User: The target is recombination endonuclease VII from Pseudonocardiaceae: MTAPAAKVCTHCGLLKPMSEFYRRESSRDGRRGVCAVCTRRAAAIRHQVTRDAARNRRYVTRYGITADDVDELRAAQRYRCALCGRHEDRLPLGLMVDHDHHSGTVRALLCHSCNAGLGHFRESTETLHAAIAYLARGDELLAITETEKN

The starting design is a 78-residue minibinder: MDLSEVDGMSLEQAEDFIDDQYYEMKYEGSSPRDIVRTLFSIAERYYEALKAKGNDGALYAYHQLMEVVVEMVEELLQ

Where do they meet?

Expert: The target offers an arginine-rich helical surface running from Arg46 to Tyr63, a loop from Leu91 to Gly94, and Met96 and His112. The binder's first helix faces the arginines with acidic side chains, its second touches target Leu93, and its third rests Tyr60 against target Met96 and His112. All structures and binding outcomes here are computed predictions, not measurements.

User: Each step changes the best binder so far, the parent. What does Gln64Trp do?

Expert: Predicted binding is essentially unchanged, so the parent stays. Gln64, in the third helix, only grazes target Arg62, whereas tryptophan lies against Arg58 and Arg62. Binder Tyr46 and Leu50 lose contact with target Leu93, which may offset that gain.

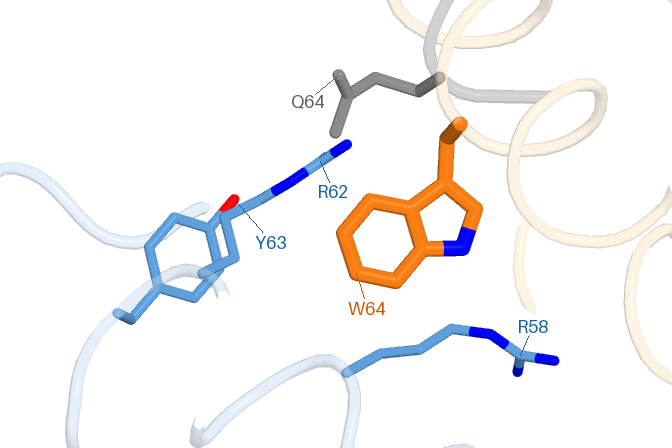
Gln64Trp beside target Arg58, Arg62 and Tyr63, with the old side chain gray, the new one orange and target residues blue. In every panel, a dashed line is a polar contact in that particular model; the description keeps to bonds found in a majority of the models.

User: And Gly57Gln, in the same helix?

Expert: It is predicted to weaken binding and is dropped. Glycine sits just within reach of target Leu93 and His112. Glutamine yields no reliable binding pose, perhaps because there is little room for a side chain.

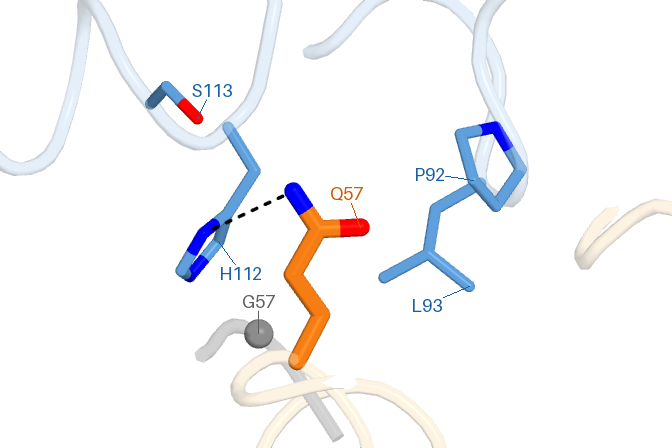
Gly57Gln with target Pro92, Leu93, His112 and Ser113.

User: What about Tyr23Phe?

Expert: The predicted effect is positive, making this the new parent. Tyr23, in the first helix, lies against target His47 and Thr50. Phenylalanine keeps the His47 contact, and binder Gln64 gains a backbone hydrogen bond with target Arg62. The ring seems sufficient without its hydroxyl.

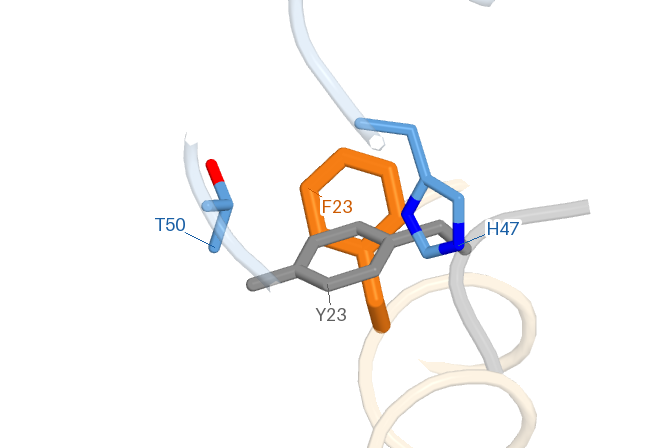
Tyr23Phe with target His47 and Thr50.

User: How does Gly57Tyr fare?

Expert: Predicted binding is sharply reduced, and the swap is discarded. With a large ring replacing glycine near target Leu93 and His112, no dependable pose emerges, again suggesting crowding.

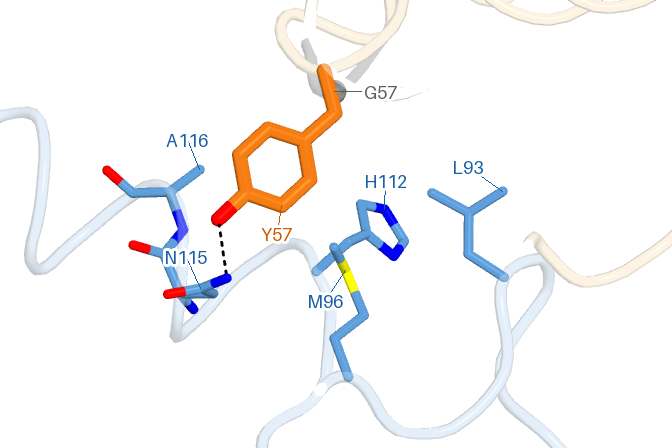
Gly57Tyr with target Leu93, Met96, His112, Asn115 and Ala116.

User: Next is Glu71Leu.

Expert: This is predicted to strengthen binding and is kept. Glu71, in the third helix, only brushes target Arg57, and leucine makes no lasting target contact. Binder Asp19 gains a salt bridge to target Arg58, while binder Asp20 loses its hydrogen bond to target His47. The benefit may therefore be indirect.

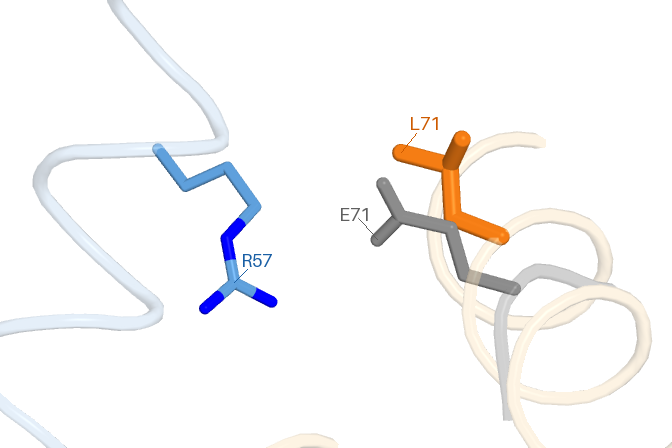
Glu71Leu with target Arg57.

User: What happens with Ser10Thr/Gln64Met?

Expert: Predicted binding is improved, and both swaps enter the parent. Ser10, just before the first helix, skims the target loop, whereas threonine, with its extra methyl group, settles against Leu93 and Gly94. Met64 retains the backbone hydrogen bond with target Arg62 and adds packing against it. Both plausibly improve the fit, but their shares cannot be separated.

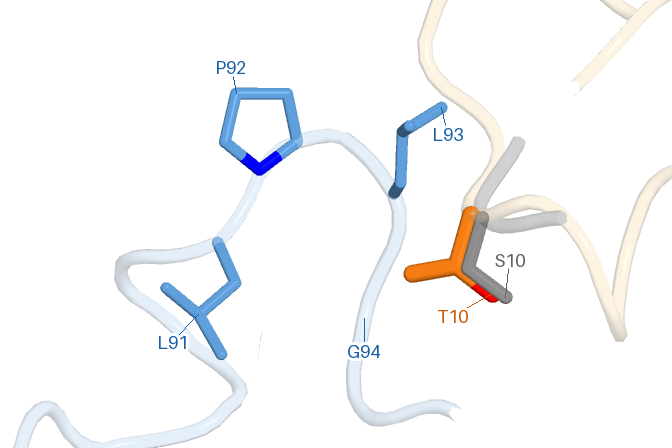
Ser10Thr with target Leu91, Pro92, Leu93 and Gly94.

User: And Tyr60Phe?

Expert: The predicted effect is neutral, so tyrosine stays. Either ring rests on target Met96 and His112, suggesting the hydroxyl adds little. Elsewhere, binder Phe23 and Tyr27 lose contacts with target His47 and Arg46, respectively.

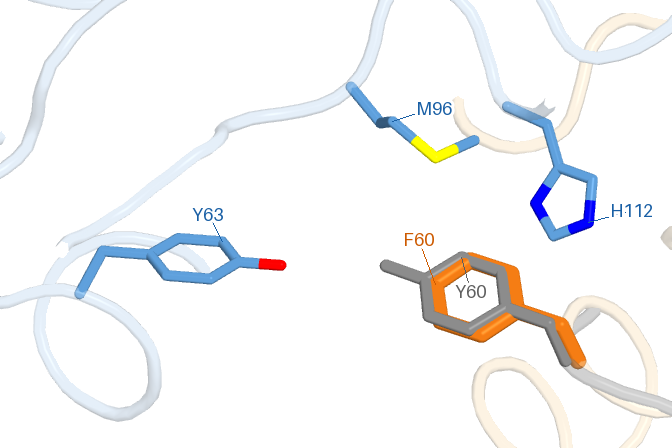
Tyr60Phe with target Tyr63, Met96 and His112.

User: What about Asp16Met/Tyr60Phe?

Expert: Predicted binding is about the same, and neither swap is carried forward. In the first helix, Met16 trades aspartate's salt bridge with target Arg58 for packing against Arg51 and Arg55, while Phe60 keeps tyrosine's contacts. Arginine has a hydrocarbon stem as well as a charged tip, so the exchange may be roughly even.

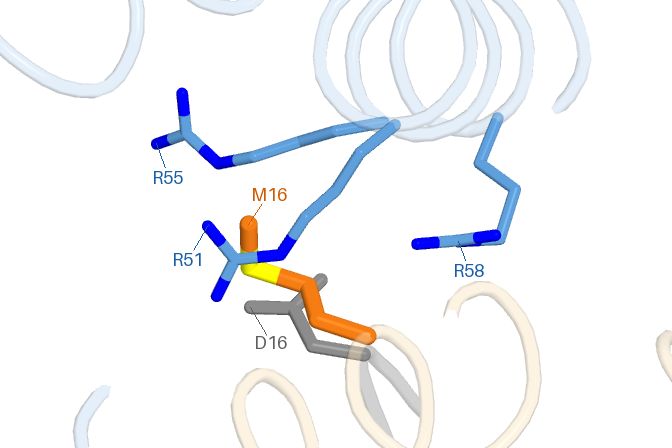
Asp16Met with target Arg51, Arg55 and Arg58.

User: How does Thr10Leu/Gly57Ile turn out?

Expert: The predicted effect is negative, so the parent stands. Leu10 touches target Leu93 and Gly94 as threonine does, and Ile57 presses against Pro92, Leu93 and His112. However, binder Asp19 loses its salt bridge to target Arg58, and binder Tyr27 its hydrogen bond to target Arg46. Extra bulk at the loop may shift the first helix, though either swap could be responsible.

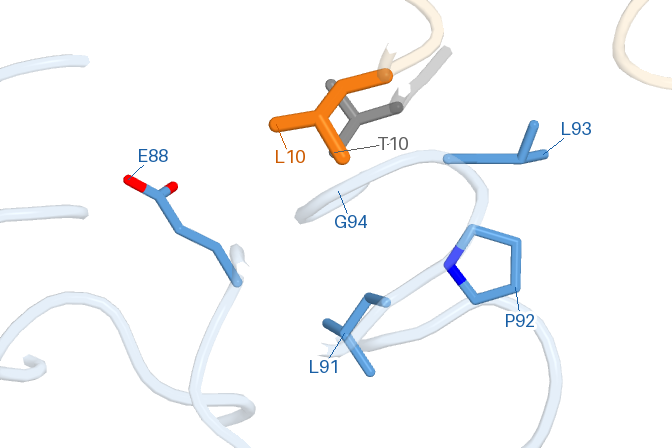
Thr10Leu with target Glu88, Leu91, Pro92, Leu93 and Gly94.

User: What does Tyr27Ala do?

Expert: It leaves predicted binding about level and is not adopted. Tyr27, late in the first helix, lies against target Ala43 and Arg46 and hydrogen-bonds to the latter. Alanine loses these contacts, so this edge of the interface appears to contribute little.

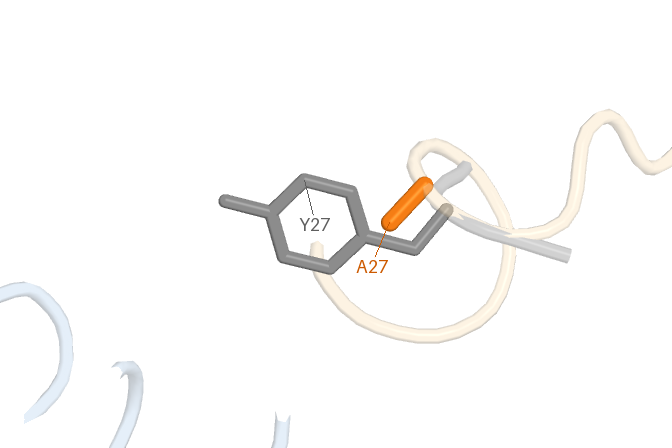
Tyr27Ala, with the old binder laid onto the new pose and no target residue near enough to draw.

User: And Leu11Val/Tyr46Asp?

Expert: The pair is predicted to weaken binding greatly and is dropped. In the parent, Leu11 forms a backbone-to-backbone hydrogen bond with target Leu93, and Tyr46 rests against that same leucine. Neither replacement holds a target contact, and the binder docks differently. Aspartate is a poor partner for leucine, and valine is less suited to helices, so either could unsettle the loop contact.

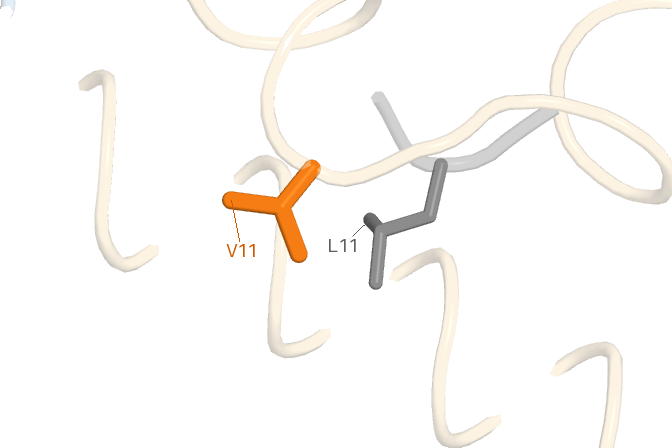
Leu11Val, with the old binder laid onto the new pose and no target residue near enough to draw.

User: What about Met64His?

Expert: Predicted binding is much reduced, so methionine remains. Histidine still packs against target Arg62 and hydrogen-bonds with it, though the backbone bond is no longer seen. Binder Tyr27 also loses hold of target Arg46, but removing that tyrosine costs little. The contacts do not explain so large a drop.

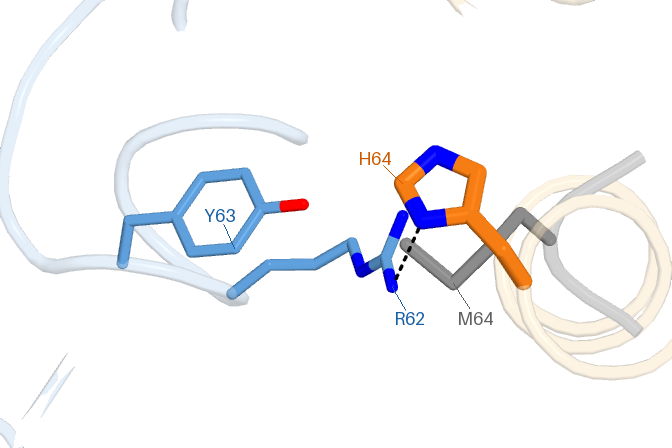
Met64His with target Arg62 and Tyr63.

User: Next is Ile18Val/Leu71Asp.

Expert: There is no appreciable predicted effect, and the parent is retained. Neither isoleucine nor valine at 18, in the first helix, holds a target contact. Leu71 at most grazes target Arg57, and aspartate forms no lasting contact. This argues against position 71 simply needing to be hydrophobic.

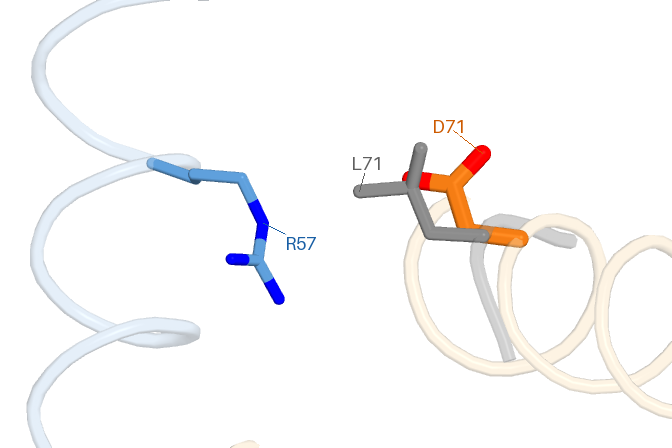
Leu71Asp with target Arg57.

User: How does Gly57Ser/Met64Glu do?

Expert: The predicted effect is strongly negative, and both are discarded. Serine adds a side chain near target Leu93 and His112, while glutamate replaces the methionine lying against target Arg62. Although glutamate could pair with arginine, no reliable pose results, so the loss cannot be assigned to either swap.

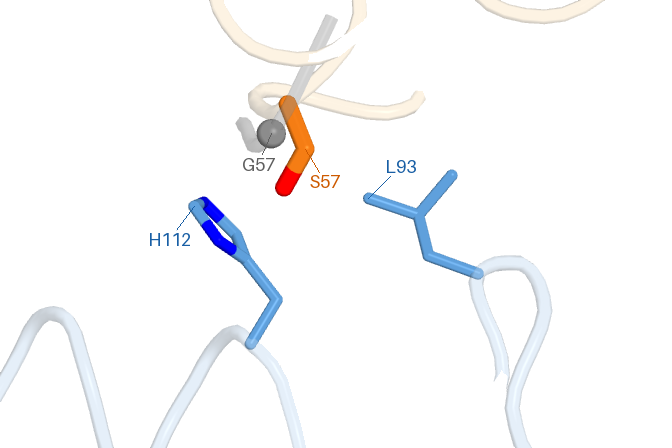
Gly57Ser with target Leu93 and His112.

User: And Glu15Ala?

Expert: This swap is predicted to weaken binding severely, so glutamate stays. From the first helix, Glu15 forms salt bridges with both target Arg58 and Arg62. Alanine still touches Arg58 but makes neither bridge, which suggests that this charge pairing anchors the helix.

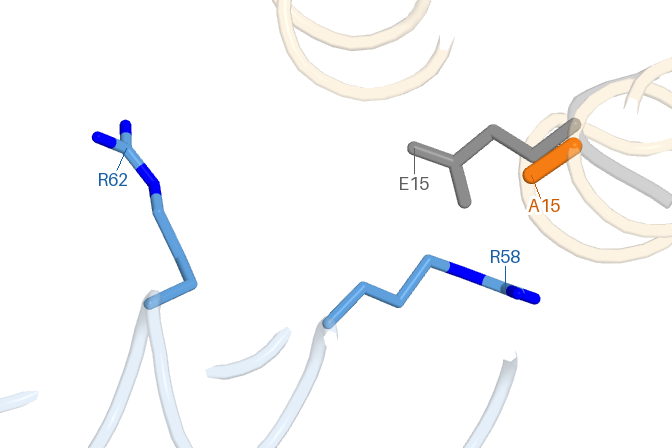
Glu15Ala with target Arg58 and Arg62.

User: What happens with Asp16Met/Met72Tyr?

Expert: Predicted binding is improved, and both are kept. Met16 again exchanges the salt bridge to target Arg58 for packing on Arg51 and Arg55, and binder Asp20 gains packing against target Arg51. In the third helix, Met72 grazes target Arg57, while tyrosine grazes Ala54. Since Asp16Met brings no gain alongside Tyr60Phe, Tyr72 may matter, but it is never tested alone.

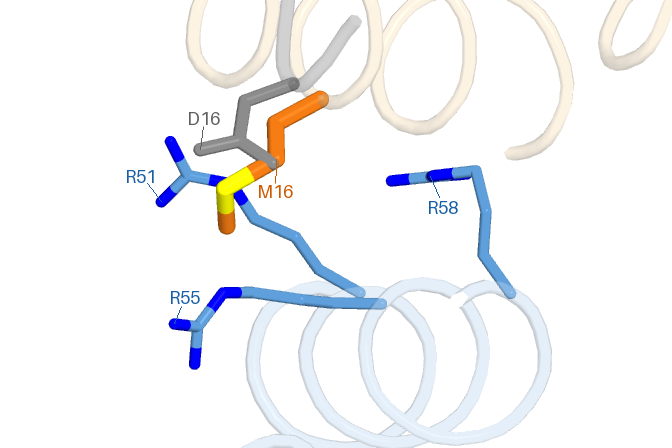
Asp16Met with target Arg51, Arg55 and Arg58.

User: Which design is best overall?

Expert: That last one, carrying Ser10Thr/Asp16Met/Tyr23Phe/Gln64Met/Glu71Leu/Met72Tyr. Its predicted binding is far better than the starting design's, and its interface is modelled with confidence.

Its sequence is: MDLSEVDGMTLEQAEMFIDDQYFEMKYEGSSPRDIVRTLFSIAERYYEALKAKGNDGALYAYHMLMEVVVLYVEELLQ

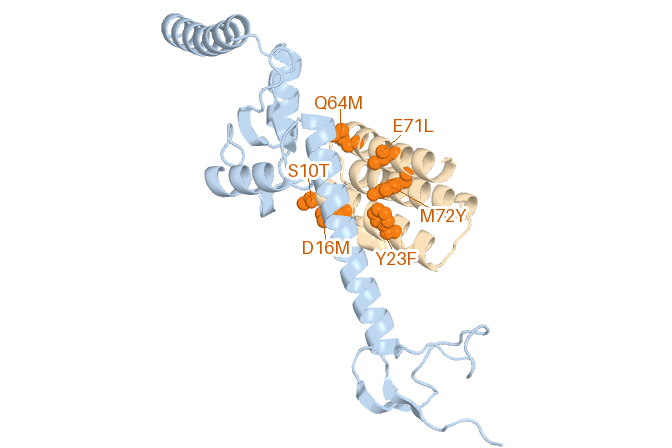
The final complex, with the target pale blue, the binder pale orange and side chains that differ from the start as orange spheres.

User: What does this target want from a binder?

Expert: The predictions favor acidic side chains facing the target's arginines, above all binder Glu15 between Arg58 and Arg62. Binder Glu12, Asp19, Asp20 and Glu67 add salt bridges to target Arg55, Arg58, Arg51 and Arg62, respectively. Methionines at binder positions 16 and 64 fit alongside them, lying against arginines.

Around target Leu93, the favored arrangement is binder Thr10, the backbone hydrogen bond from Leu11, and hydrophobic packing from Tyr46 and Leu50. Phenylalanine suits binder position 23, and either phenylalanine or tyrosine serves at 60, against target Met96 and His112. Binder Tyr27 appears dispensable.

The predictions argue against removing Glu15's charge, placing histidine at 64, or combining valine at 11 with aspartate at 46. Binder position 57 is best left as glycine, since every design with a side chain there, alone or with another swap, is predicted to bind less well.